# Point mutations in a nanobody against carboxymuconolactone decarboxylase

The surface covered by the binder is largely helical, with aliphatic side chains lying among several glutamates. It belongs to a carboxymuconolactone decarboxylase from Actinomycetota, and the binder is a 116-residue nanobody (VHH). All structures and effects described here come from computation, and none from an assay.

Target sequence: MRSSRRRLSFGTQPTKGATMAASADTPVLDLLSSMTAESVVVSGLDPQSLMVARIAALVATDAPAISYVLNLEAAVEAGIDATQVQGVLTAVAPIVGTVRVASALGKIADALEIELEIAELQAQSEE

Starting binder: EVQLVESGGGQVETGGSLRLSCQASGSTHEIIGMAWFRQRPGKEREFVATINLITGLTTYGSSVKGRFTISRDNAKSTVYLQMNSLKPEDTAVYYCYAKMFRRSSWGQGTQVTVSS

Here is the predicted structure of the unmutated complex.
Amino acid sequence: MRSSRRRLSFGTQPTKGATMAASADTPVLDLLSSMTAESVVVSGLDPQSLMVARIAALVATDAPAISYVLNLEAAVEAGIDATQVQGVLTAVAPIVGTVRVASALGKIADALEIELEIAELQAQSEE
Amino acid sequence: EVQLVESGGGQVETGGSLRLSCQASGSTHEIIGMAWFRQRPGKEREFVATINLITGLTTYGSSVKGRFTISRDNAKSTVYLQMNSLKPEDTAVYYCYAKMFRRSSWGQGTQVTVSS
């Protein structure tokens, strides 16, 4: 699967999903996504317990923003809401300390501010 | 899918107050932030206020800071905009906005008219 998108032919597709390729695209992110999915299957935890554990681990390790985004999205798909995310941050604070919790809050706040700027620009161009 | 319904708009005199409400329904657990935007006559839609539902942080547009307050009902997916010291320049249609990670939703808007 060496394919791409500005060209033509490898045969899956869209069927074309093939893959192997394509453009180099993001082999490290692809591996990380695969590990994340496989870990879900193997862990034997129910989806909400799994995502609570993962959020706690992100805070404890001071994970980069991309890891927060990917795992918070999965947590919401598992049925965890914003109040429950607050609860996880609150629950781990005595263990991980205020700096790690503040770092997590900052990454989450910055993501929303960017989305609101995009929404404003999109609303202006649609009018 | 998230639906938003605004209420609380109306007509008020300069210096008066109004409180807008936005009720969210549907997949409300997916909402990570809620905001108010407005469109004044002849102008483009502009940001008014937001609350991040994960962090609790609020942010305001410069023209309304100190006069408007966004808040939420902790037990419900309802967000409020308390508008004090209203001016004729605040006359607009006010829209509720909800952000999920990959989606967003807009309300239909509620008219606020501030008369001199």

Residues are numbered sequentially along each chain, without an antibody numbering scheme. Each variant adds a mutation to the running best, initially the starting binder, and is compared with it.

## Variant 1: I32T

I32T improves predicted affinity for the target. In CDR1, Ile32 only grazes the target's Leu112, and the smaller, more polar threonine grazes Val76 instead. Such marginal contacts do not explain the gain, although threonine may suit the loop's conformation better. The mutation is carried forward.

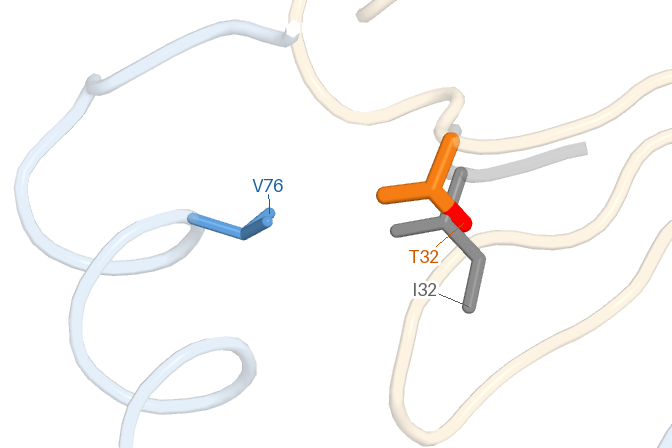
I32T beside the target's Val76, with the old side chain in gray, the new one in orange and target residues in blue. Only one of the repeated predictions is pictured each time, with dashes for its possible hydrogen bonds; the text counts only contacts that most of the models share.

## Variant 2: T28V

With T28V, modelled binding holds steady. Neither threonine nor the similarly shaped valine touches the target consistently from this CDR1 position. Elsewhere, the binder's Asn52 gains a hydrogen bond to the backbone of the target's Ile108, without evident benefit. Thr28 is retained.

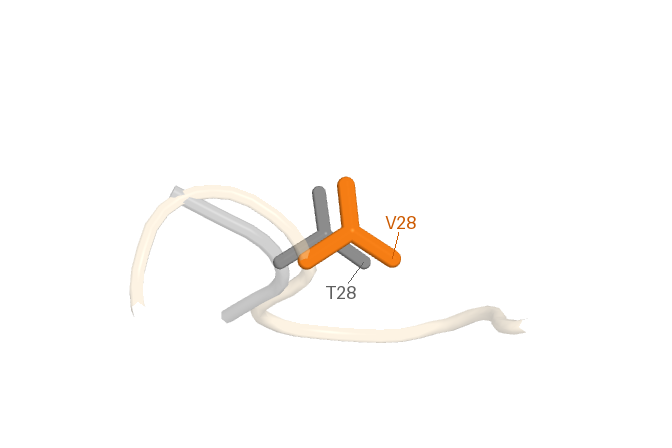
T28V, with no target residue near enough to be drawn.

## Variant 3: R102K

R102K appears to have little effect on predicted binding. Arg102 of CDR3 lies against the target's Glu73 and forms salt bridges with Glu73 and Glu77. Lysine keeps the positive charge but only brushes these glutamates, which suggests that the bridges contribute little. The running best keeps its arginine.

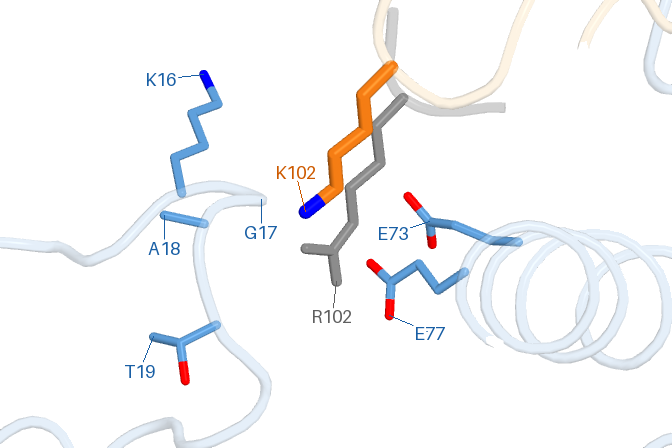
R102K with nearby target residues, including Glu73 and Glu77.

## Variant 4: R102H

After R102H, computed affinity is essentially unchanged. Histidine, shorter than arginine and mostly neutral, still rests against the target's Glu73 but forms neither salt bridge. A full positive charge therefore seems dispensable here. The mutation is not adopted.

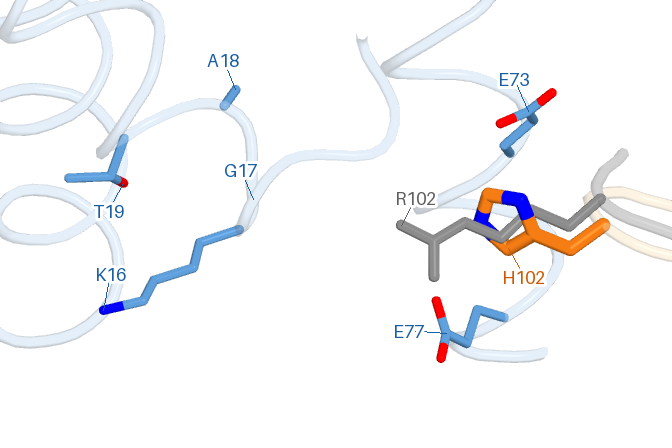
R102H and its surroundings on the target, including Glu73 and Glu77.

## Variant 5: L57T

In the modelled complex, the L57T variant binds less favorably than the running best. Leu57 of CDR2 makes only glancing contact with the target's Ala109, and with threonine the binder can no longer be placed reliably. That light contact hardly accounts for the loss; leucine may instead help to shape the loop. Leu57 stays.

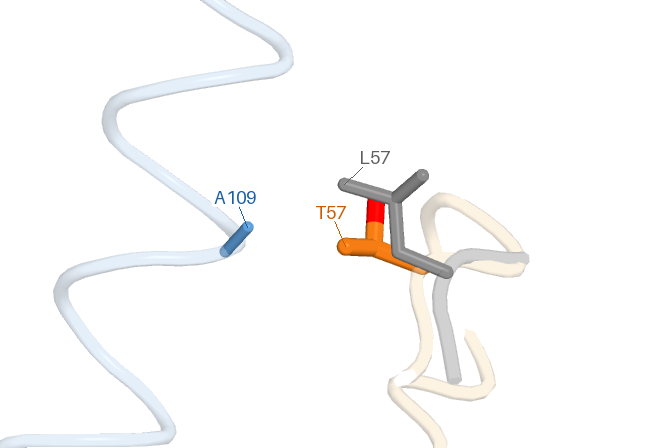
L57T next to the target's Ala109.

## Variant 6: T55P

When T55P is introduced, predicted affinity falls sharply. Thr55 of CDR2 sits against the target's hydrophobic Leu105 and Ile108, whereas the proline variant has no dependable binding geometry. Proline removes both the hydroxyl and the backbone amide hydrogen and restricts the chain, so it may distort a closely fitted loop. It is discarded.

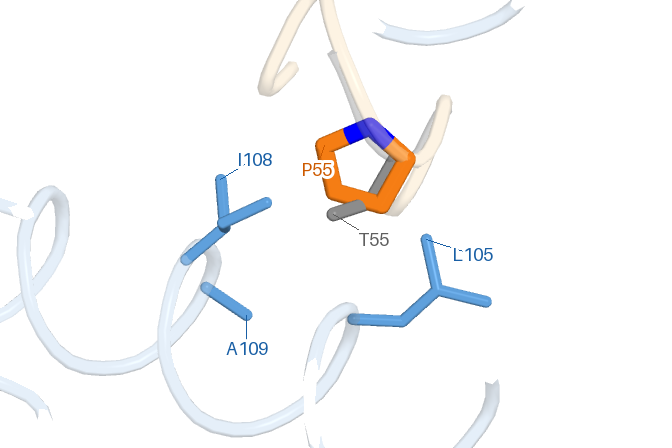
T55P laid onto the earlier design's pose, with the target's Leu105, Ile108 and Ala109.

## Variant 7: T32S

T32S leaves predicted affinity about where it is. Removing a methyl group from this CDR1 residue ends its faint contact with the target's Val76, so that contact is unlikely to explain the earlier gain. Either small hydroxyl-bearing side chain seems adequate, and Thr32 remains.

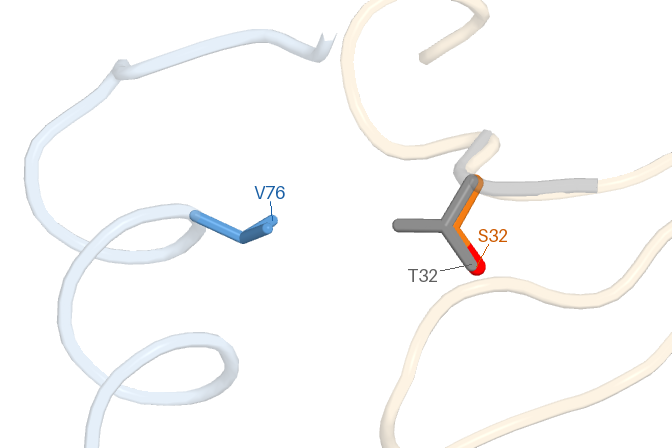
T32S near the target's Val76.

## Variant 8: E30S

With E30S, binding shows no clear change in the model. Glu30 of CDR1 leans on the target's Val76, which the shorter serine scarcely reaches. Neither this packing nor the negative charge appears essential. The running best is unchanged.

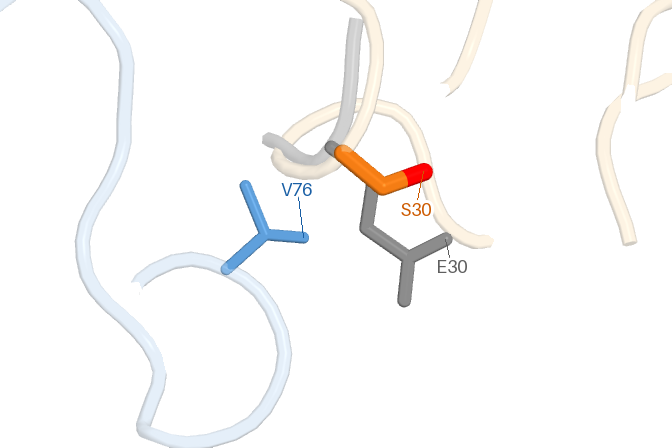
E30S beside the target's Val76.

## Variant 9: L53Y

L53Y appears to improve binding in the prediction. Both leucine and tyrosine at this CDR2 position hydrogen-bond to the target's Gln86 through the binder's backbone, so the contacts leave the gain unexplained. The aromatic ring may steady the loop. This variant, I32T+L53Y, becomes the running best.

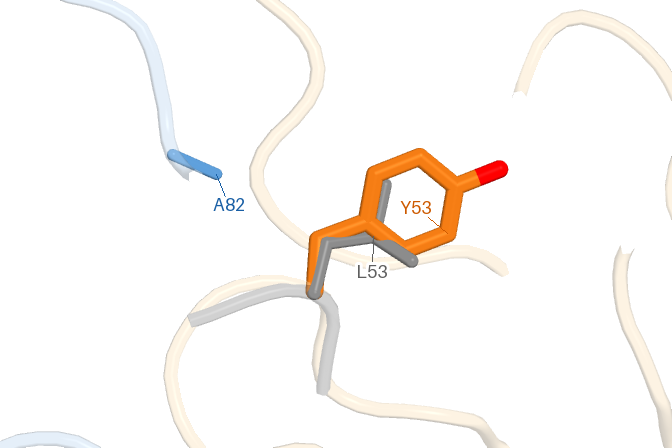
L53Y near the target's Ala82.

## Variant 10: T55M

As a result of T55M, computed affinity decreases steeply. In the running best, Thr55 nestles against the target's Leu105, Ile108 and Ala109; with methionine, the model finds no convincing arrangement of the complex. Taken with the proline result, this suggests that the site needs threonine's compact shape or its hydroxyl, and that hydrophobicity alone is insufficient. Thr55 is kept.

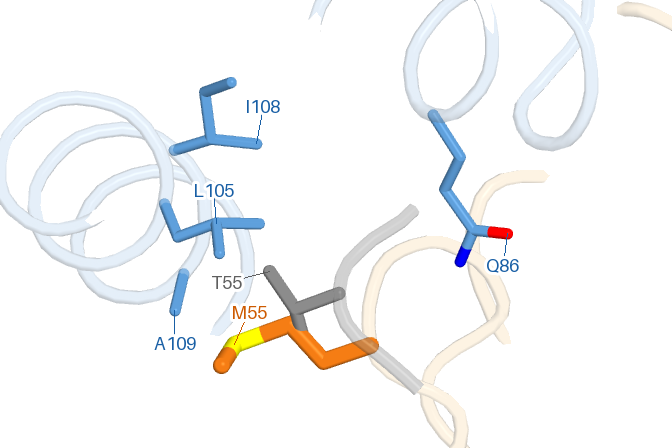
T55M among the target's Gln86, Leu105, Ile108 and Ala109.

## Variant 11: N52V

In the predicted complex, the N52V variant binds far less favorably than the running best. Asn52 of CDR2 lies against the target's Leu112, and the valine variant cannot be positioned with confidence. Valine might seem a natural partner for leucine, but it branches close to the backbone and lacks the amide that, in some models, hydrogen-bonds to the main chain of the target's Ile108. Either difference could unsettle the loop. Asn52 stays.

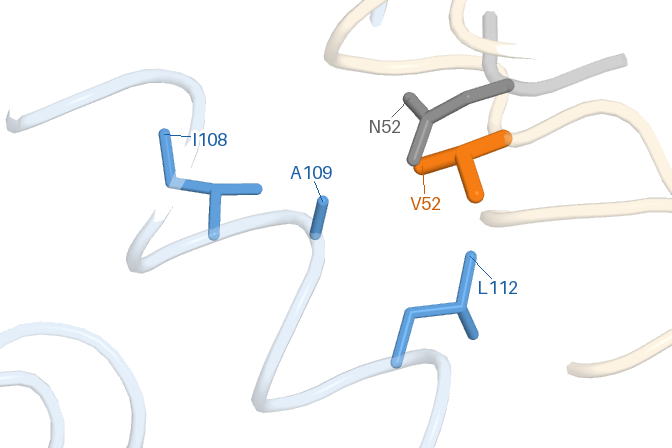
N52V facing the target's Ile108, Ala109 and Leu112.

## Variant 12: E30R

When E30R is put into the binder, its expected affinity falls. Arginine preserves the contact that Glu30 makes with the target's Val76 and adds a salt bridge to Glu77, so the contacts alone do not explain the decline. Since serine is tolerated, arginine's bulk or positive charge is a likelier cause than loss of the acid. The mutation is dropped.

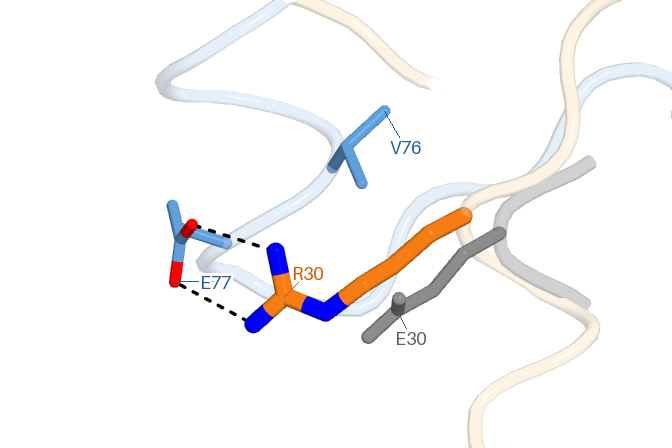
E30R with the target's Val76 and Glu77.

## Variant 13: I54V

I54V weakens predicted affinity. Like isoleucine, valine at this CDR2 position contacts the target's Ala82, Val85 and Ile108 and makes a backbone hydrogen bond with Gln86. With one carbon fewer, it probably fills this hydrophobic patch less completely. Elsewhere, the binder's Thr59 gains a hydrogen bond to the target's Glu113, and Arg102 loses its salt bridge to Glu73. Ile54 is retained.

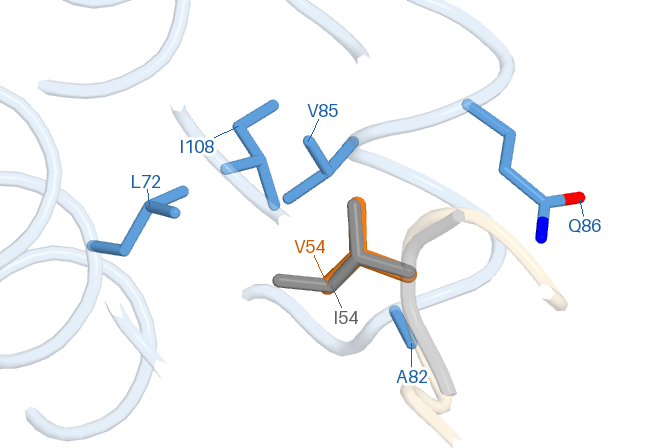
I54V among the target's Leu72, Ala82, Val85, Gln86 and Ile108.

## Variant 14: F101Y

With F101Y, modelled binding stays about level. Phe101 of CDR3 covers the target's Leu72, Glu73 and Val76. Tyrosine leaves Leu72, keeps the other two, adds Ala74 and Glu77, and hydrogen-bonds to Glu77.

Elsewhere, the binder's Phe47 and Ile54 gain contact with the target's Leu116 and Leu72, respectively. Asn52 hydrogen-bonds to the target's backbone at Ile108, while Arg102 loses its salt bridge to Glu73. These changes may offset one another, and Phe101 remains.

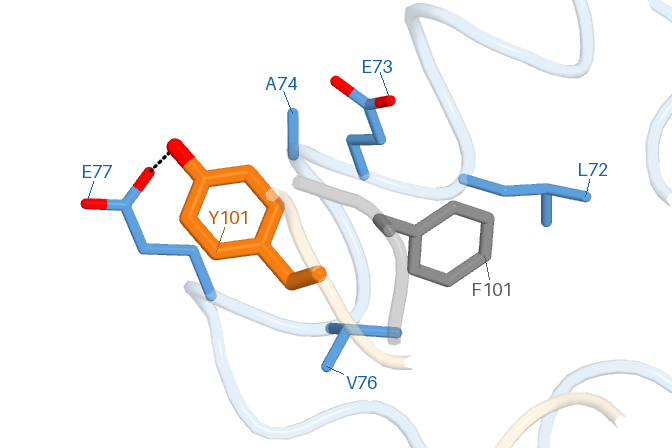
F101Y against the target's Leu72, Glu73, Ala74, Val76 and Glu77.

## Variant 15: R102Y

R102Y appears to impair modelled binding. Tyrosine keeps arginine's packing against the target's Glu73 but cannot form its salt bridge. Lysine and histidine also give up that bridge without penalty, albeit before L53Y is present, so the large aromatic ring is the more plausible cause. Arg102 is kept.

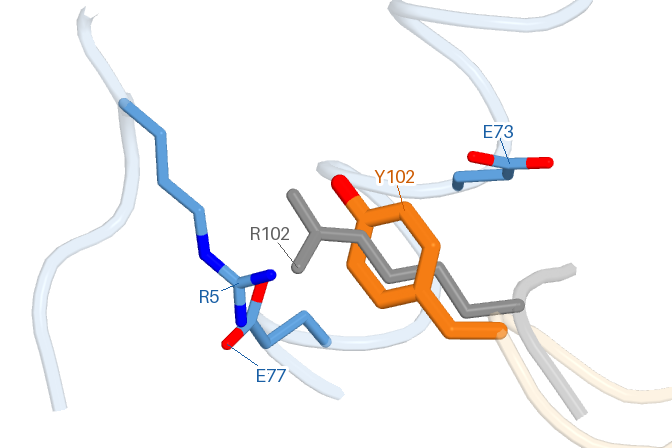
R102Y with the target's Arg5, Glu73 and Glu77.

## Variant 16: I51V

After I51V, computed affinity holds. Isoleucine and valine at this CDR2 position both just skim the target's Leu112. In contrast to position 54, the extra carbon seems to have little role at the interface. The mutation is not carried forward.

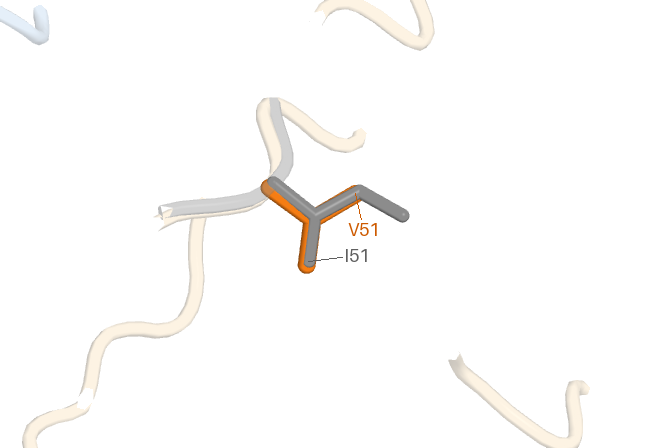
I51V, with no target residue close enough to appear.

## Variant 17: K99D

In the modelled complex, the K99D variant binds far more favorably than the running best. Lys99 of CDR3 contacts the target's Leu112 and Glu115 and forms a salt bridge with the latter. Aspartate keeps both contacts but sets one negative charge near another, which would ordinarily be unfavorable.

Meanwhile, the binder's Arg102 gains a backbone hydrogen bond with the target's Glu115. The shorter side chain may let CDR3 settle into a better position, although the contacts do not establish this. K99D joins the running best.

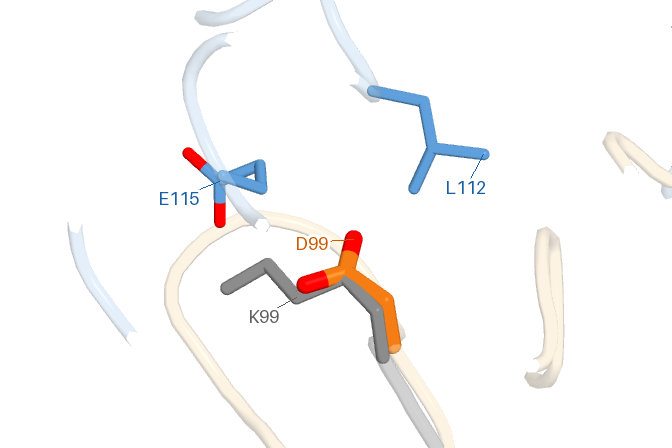
K99D beside the target's Leu112 and Glu115.

## Final design: I32T+L53Y+K99D

The best design overall is I32T+L53Y+K99D. It is predicted to bind far more favorably than the starting binder, and its interface is modelled with confidence.

Final binder: EVQLVESGGGQVETGGSLRLSCQASGSTHEITGMAWFRQRPGKEREFVATINYITGLTTYGSSVKGRFTISRDNAKSTVYLQMNSLKPEDTAVYYCYADMFRRSSWGQGTQVTVSS

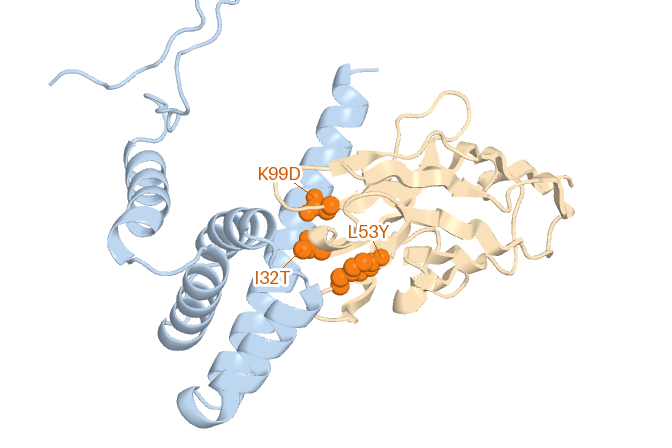
The whole final complex, with the target in pale blue, the binder in pale orange and the side chains that differ from the start as orange spheres.

## What the predictions favor on this target

The predictions favor a closely fitted CDR2. The binder's Ile54 meets the target's Ala82, Val85 and Ile108, and appears to need its full hydrophobic bulk. Compact Thr55 suits the patch at Leu105, Ile108 and Ala109, while the amide-bearing Asn52 touches Leu112 and hydrogen-bonds to the target's backbone. Tyrosine is preferred to leucine at binder position 53, and leucine to threonine at 57.

In CDR3, the models favor aspartate over lysine at 99 and accept either phenylalanine or tyrosine at 101, near the target's Glu73. Position 102 tolerates arginine, lysine or histidine. In CDR1, a small polar residue suits position 32, and glutamate or serine suits 30.

The binder's Phe37, Thr50, Tyr97 and Trp106 cover the target's Leu116, Ala119 and Glu120, and framework residues Gln39, Arg45 and Phe47 add hydrogen bonds. These positions are not varied, so their preferences are unknown.

The predictions argue most strongly against proline or methionine at 55 and valine at 52, and also against valine at 54, threonine at 57, arginine at 30 and tyrosine at 102. Pairing the target's glutamates with positive charges is an unreliable guide: a new salt bridge at position 30 accompanies weaker predicted binding, and the largest gain comes with the loss of one at position 99.